Scientist: A tryptophan, the only one in the chain, sits among several methionines at this site on a YCII-related domain-containing protein from the Terrabacteria group. The binder is a 68-residue minibinder.

The target, possibly one domain of the full protein, is: MKYLLIMHMNPTVWESLTEEERNAIMSGHGPFMDAIRESGEFIGTTALADPSNSAVVRVRDGAPVVTDGPYLEAKEYLGGYYLVDVESRERALELAAMIPDAKVDGLGIEVRPVMFSAGTEM

The starting design is: SLRRRIERLERRLPPGFADVDEEIAYVRENIAPGPVPRAHAAYVLGLMQGYRALLEREIARLRRELAQ

Backbone model:
Amino acid sequence: MKYLLIMHMNPTVWESLTEEERNAIMSGHGPFMDAIRESGEFIGTTALADPSNSAVVRVRDGAPVVTDGPYLEAKEYLGGYYLVDVESRERALELAAMIPDAKVDGLGIEVRPVMFSAGTEM
Amino acid sequence: SLRRRIERLERRLPPGFADVDEEIAYVRENIAPGPVPRAHAAYVLGLMQGYRALLEREIARLRRELAQ
Repeated sequence: MKYLLIMHMNPTVWESLTEEERNAIMSGHGPFMDAIRESGEFIGTTALADPSNSAVVRVRDGAPVVTDGPYLEAKEYLGGYYLVDVESRERALELAAMIPDAKVDGLGIEVRPVMFSAGTEM
Repeated sequence: SLRRRIERLERRLPPGFADVDEEIAYVRENIAPGPVPRAHAAYVLGLMQGYRALLEREIARLRRELAQ
């Protein structure tokens, strides 16, 4: 079963953290990746640029219309994710709890099941 | 072969930035010319360093196996 473990960036919360808390987050992803690689559950991870580097494309009257900025304006935004292959939903939740972000007040990991995926890098 | 596996992992190494300022400069030049918020860059740097360390350990392990 595949899940996305989604890290949401909240700049306000991030700026309010102590240096120790920020360092714990920054240094905690490596050990997490090691653990899920050793268990065979790690598929991949992706980190995105911030939403000021987004654009939205729509088609109006047969022509593309491009608007700078993110699709949704919100205080929190998609920063990145892990893609994992796990035996159960319960296991996906356990993995999410191991991500350092989940342990910080004001941050959290969104756990979303993958219904389908395909591509040249499976 | 062990040598081909090592080469594949080496091609996957993310950049080894010394700090957030190096990362921001790289991103602006190569990926996204707009602003790169420092908080976001710091977060991404931590993730990249973690993955880089994971690959470097695997490469070192395979090199030891190759050397016998």

Colleague: Every structure and binding outcome here is predicted by computation, and none is measured in an experiment. The binder meets the target through its third helix and the preceding loop. Each variant is compared with the working design, meaning the best one so far.

Scientist: If Y43F were the only difference from the starting design, would binding remain the same?

Colleague: No, it is predicted to increase. On the binder's third helix, Y43 lies against target M7, W14, I25 and D101, hydrogen bonding to D101. Without the hydroxyl, the ring keeps target M7 and W14 but trades the others for M9, G79 and G80. Binder L45 also reaches target M26, binder L47 reaches target M7, and binder H40 gains a hydrogen bond to the target's D50 backbone. A purely nonpolar ring may settle better among these methionines. Y43F enters the working design.

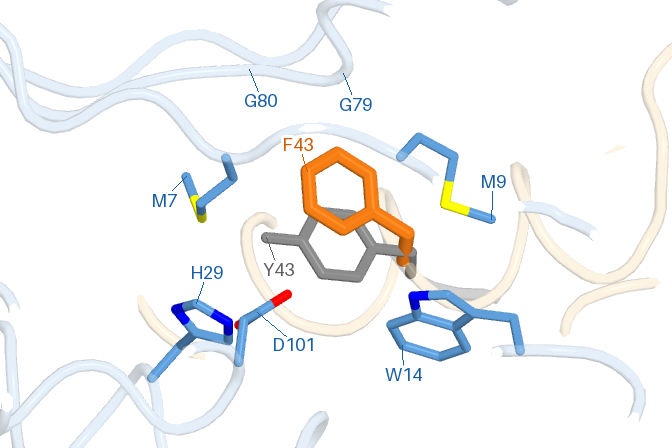
Y43F near target M7, M9, W14 and D101, with the old side chain in gray, the new one in orange and target residues in blue. Here and below, any dashes link polar atoms that lie close in one sampled model; the discussion ignores those that don't recur across predictions.

Scientist: Gain, loss or no change from G50Y?

Colleague: A large predicted loss. Binder G50, on the same helix, only grazes target H29, G30 and M33, and with tyrosine there the binder cannot be placed reliably. Glycine probably allows a close approach to the target helix that a bulky ring would block. G50 stays.

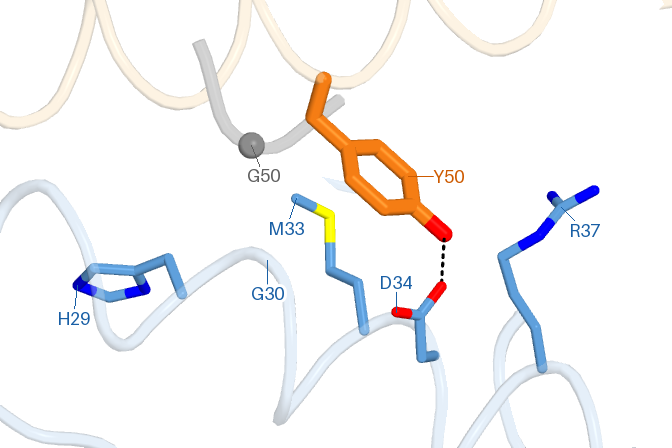
G50Y beside target H29, G30 and M33.

Scientist: Does L54H do anything to binding at all?

Colleague: Yes, it strengthens predicted binding. Farther along the binder helix, L54 rests against target M33 and R37. Histidine keeps those contacts and adds a hydrogen bond to target D34, so a polar ring seems to suit this partly charged patch. Binder L47 also picks up target M33 and A47, although the backbones of binder G34 and P35 lose their hydrogen bonds to target N53. L54H is carried forward.

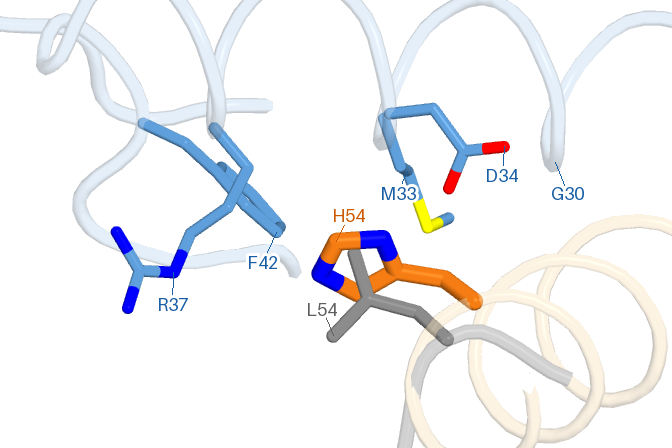
L54H with target M33, D34 and R37.

Scientist: With R57P as the only difference, would binding stay the same?

Colleague: No, it is expected to decrease. Binder R57 forms a salt bridge with target D34, whereas proline makes no lasting contact. Proline also lacks the backbone NH that a helix uses for hydrogen bonding, which may add to the cost. The working design keeps R57.

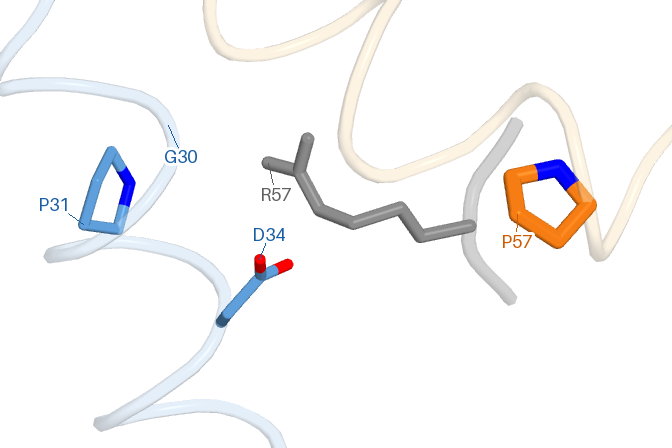
R57P with target G30, P31 and D34.

Scientist: Gain, loss or no change from G50Y, now that the binder carries H54?

Colleague: A large loss in the prediction again. Glycine's light touch on target H29, G30 and M33 gives way to a complex with no dependable arrangement. Histidine a helical turn away apparently does nothing to make room, so the change is dropped.

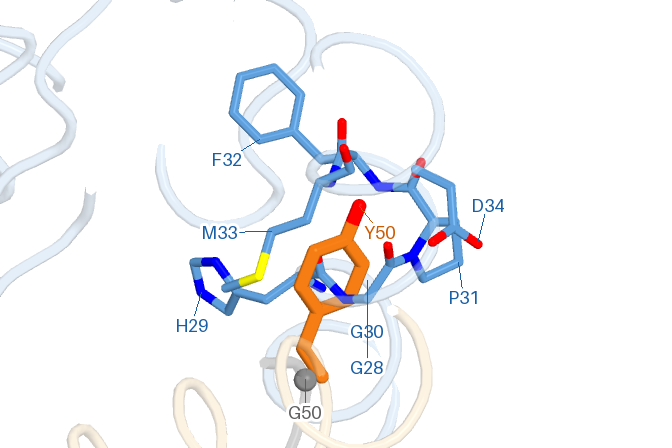
The G50Y variant laid onto the earlier design's pose, with target H29, G30 and M33 among the residues drawn.

Scientist: Do Q49Y and H54W together do anything to binding?

Colleague: Yes, they weaken predicted binding greatly. Binder position 49, on the helix, only brushes target M26 with either side chain. At binder position 54, tryptophan keeps target R37 but loses M33 and the hydrogen bond to D34. Binder L47 loses target M33 too. That casts suspicion on H54W, though this variant cannot separate the changes. Neither is kept.

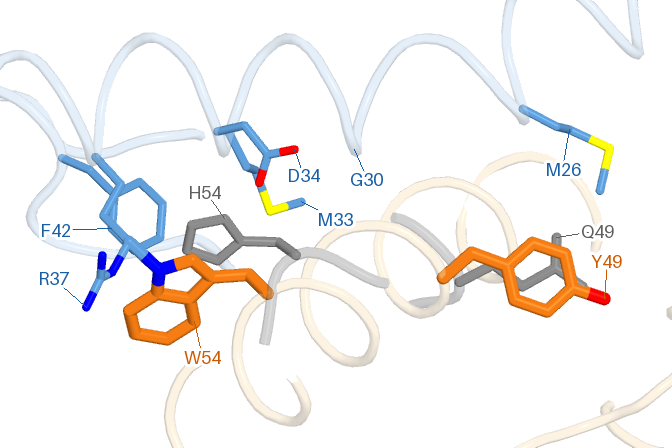
H54W and Q49Y with target M26, M33, D34 and R37.

Scientist: If R57M were the only change, would binding hold steady?

Colleague: No, the prediction is a decrease. Methionine still lies against target D34, but it cannot form arginine's salt bridge. Binder A32 also parts from target N53, and binder L47 from target M33. Since methionine is comfortable in helices, the missing positive charge is a likelier cause than a disturbed backbone. R57 remains.

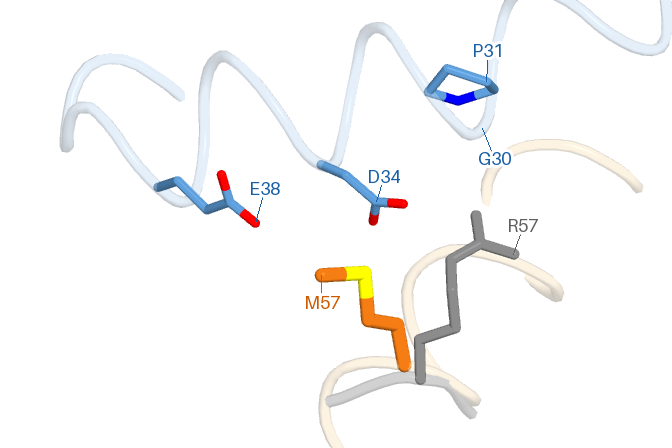
R57M near target P31, D34 and E38.

Scientist: Gain, loss or no change from P35A with R61V?

Colleague: A predicted loss. Binder loop position 35 skims target D50, S52 and N53 as either proline or alanine, and binder helix position 61 has no persistent contact before or after. Binder L47 loses target M33 and Y82, but the contacts at the changed positions don't explain the result. Both changes are set aside.

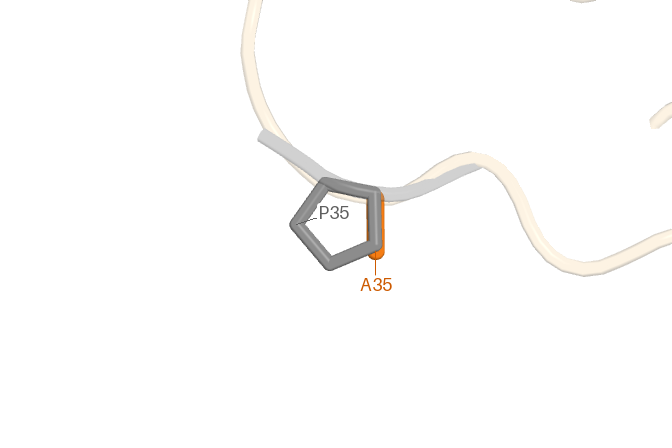
P35A, with no target residue close enough to be drawn.

Scientist: Does going back with F43Y do anything to binding?

Colleague: Yes, it sharply weakens modelled binding. The ring regains target I25 and the hydrogen bond to D101, but leaves G79 and G80. Binder P35 and A39 recover contacts with target N53 and W14, respectively, while binder L45 loses target M26 and binder L47 loses target M7 and M33. An added hydrogen bond need not be a net benefit, and this one seems to come at the expense of nonpolar packing along the helix. F43 stays.

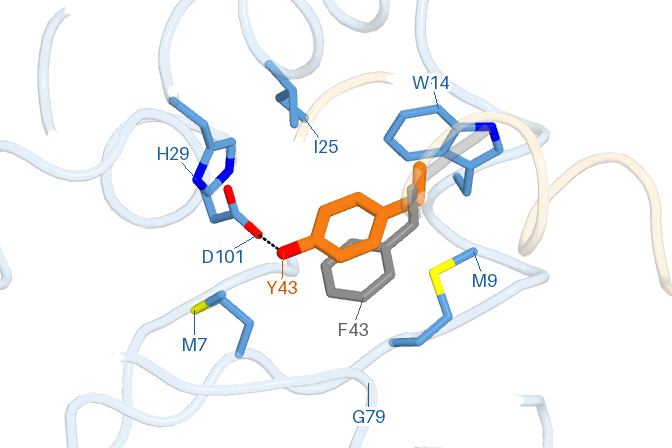
F43Y among target M7, W14, I25 and D101.

Scientist: Would binding be the same with H40N alone?

Colleague: No, it is predicted to fall steeply. Near the start of the binder helix, H40 hydrogen bonds to the target backbone at L48 and D50 and to target Y77, while nestling against A49, D50 and Y77. With asparagine, no trustworthy placement of the binder emerges. Asparagine can hydrogen bond too, but probably lacks the reach and ring shape this spot calls for. H40 is retained.

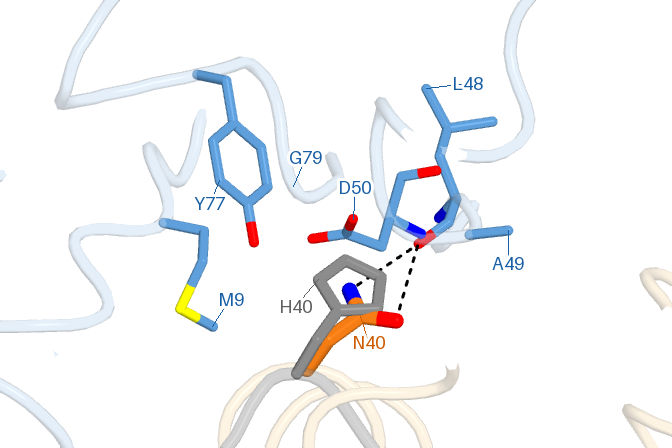
H40N with target L48, A49, D50 and Y77.

Scientist: Gain, loss or no change from L47D?

Colleague: A large computed loss. Binder L47 sits in the middle of the contact face, against target M7, H29, M33, A47 and Y82. Aspartate leaves the binder's position uncertain, so its contacts can't be read. Taking a charge out of water and burying it in a mostly nonpolar hollow is likely to be costly. The working design keeps L47.

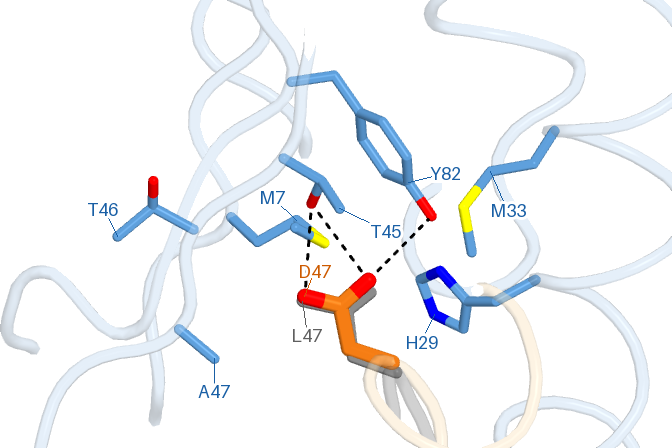
L47D with target M7, H29, M33, A47 and Y82.

Scientist: Do G34Q and A42L together affect binding at all?

Colleague: Yes, they strengthen it in the prediction. In the binder loop, G34 hardly meets target N53, whereas Q34 makes a backbone hydrogen bond to it. On the binder helix, A42 touches target W14, and the longer leucine extends to R22 and M26 as well. Binder V36 gains target D50, while binder A32, L47 and Y51 lose target N53, M33 and F42, respectively. The wider packing, the loop bond or both could be responsible. Both changes join the working design.

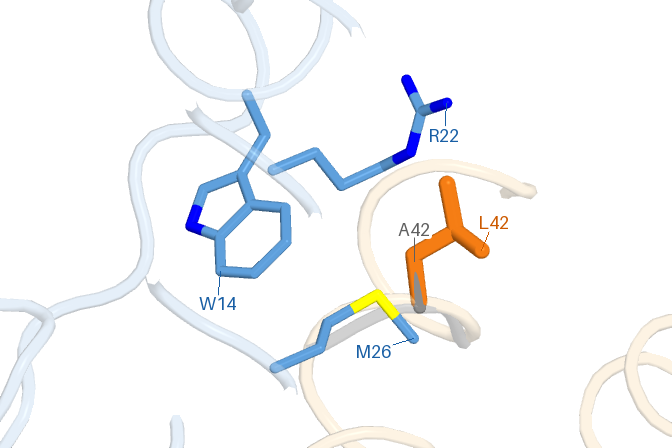
A42L beside target W14, R22 and M26.

Scientist: If F43L and L47Q were the only differences, would binding remain the same?

Colleague: No, it is expected to drop a long way. Leucine at binder position 43 keeps target M9, W14 and G79 but loses M7 and G80. Glutamine at binder position 47 keeps target M7 and A47 and hydrogen bonds to T45 and the T46 backbone, but gives up H29 and Y82. The new bonds apparently cannot repay the lost packing, though each change's share is unknown. Neither goes forward.

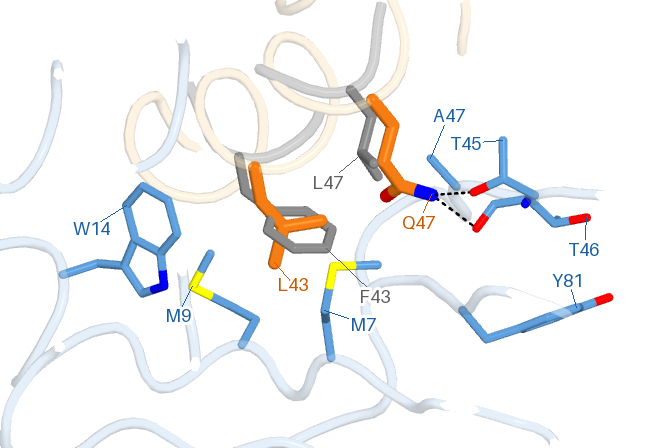
L47Q and F43L with target M7, M9, W14, T45 and T46.

Scientist: Gain, loss or no change from G46S with E56L?

Colleague: A predicted gain. Both are on the binder's third helix. G46 makes only glancing contact with target M26 and H29, while serine sits against M26. Binder position 56 has no sustained target contact either way. Serine may fill a small gap, or either change may steady the helix, so neither can take the credit alone. Both are kept.

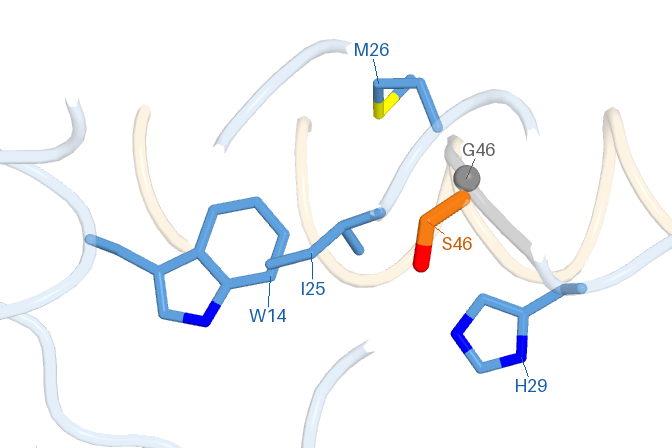
G46S near target I25, M26 and H29.

Scientist: Do F43H and G50A do anything to binding?

Colleague: Yes, together they greatly weaken predicted binding. Histidine at binder position 43 keeps most of phenylalanine's neighbors and hydrogen bonds to the target's G79 backbone, but loses target G80. Binder A50 presses on target H29, which glycine only grazed. Binder H54 gains a hydrogen bond to target R37 while losing its hold on M33 and D34. A polar ring among methionines, crowding by the added methyl group or both might explain it. The working design is unchanged.

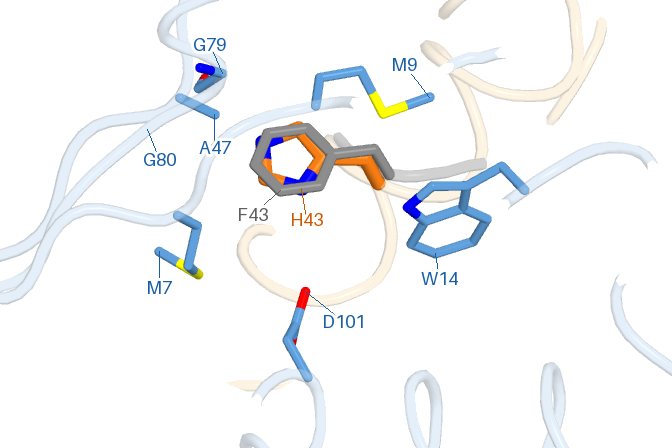
F43H among target M7, M9, W14, G79 and G80.

Scientist: Would R57Y on its own leave binding the same?

Colleague: No, modelled binding decreases. Tyrosine lies against target D34 and hydrogen bonds to target E38, but the salt bridge to D34 is gone. Proline, methionine and tyrosine all fall short here, which suggests that arginine's charge matters. R57 stays.

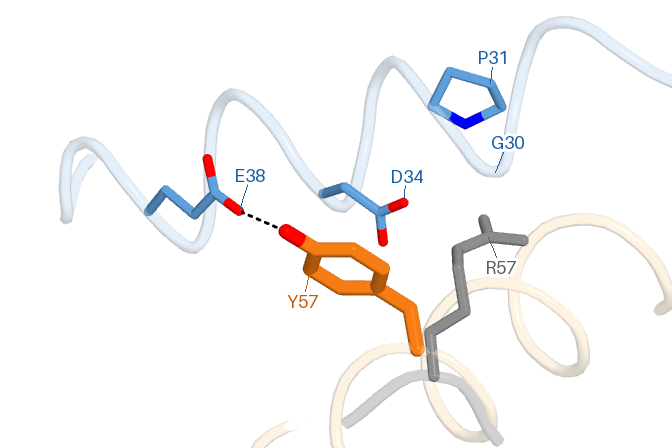
R57Y with target D34 and E38.

Scientist: Which design comes out best overall?

Colleague: The one carrying G34Q, A42L, Y43F, G46S, L54H and E56L, which is predicted to bind far better than the starting design.

Its sequence is: SLRRRIERLERRLPPGFADVDEEIAYVRENIAPQPVPRAHALFVLSLMQGYRAHLLREIARLRRELAQ

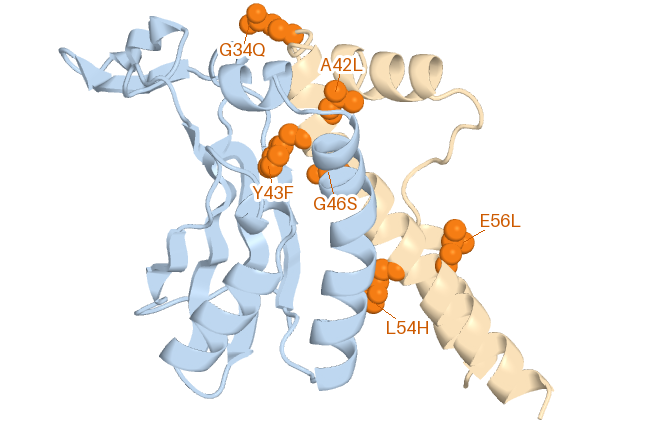
The whole final complex, with the target in pale blue, the binder in pale orange and the side chains that differ from the start as orange spheres.

Scientist: So what does this target want from a binder?

Colleague: The predictions favor a helix with a nonpolar center and polar anchors on either side. In the center, they favor phenylalanine at binder position 43, against target M7, M9, W14, G79 and G80, and leucine at 47, against target M7, H29, A47 and Y82. Binder V44 and Y51 extend that face to target A47 and M33. On one side, binder H40 bonds to target Y77 and the backbone of L48 and D50. On the other, binder H54 and R57 offer target D34 a hydrogen bond and a positive charge.

In the final complex, binder L42 rests on target W14, binder S46 on target M26, and the backbone of binder Q34 bonds to target N53, but the support for these comes only from paired changes.

The predictions argue against a hydroxyl on the ring at binder position 43, a negative charge at 47, a bulky replacement for G50, asparagine at 40 and neutral replacements for R57. They also discourage gaining a hydrogen bond at the price of packing in the nonpolar center.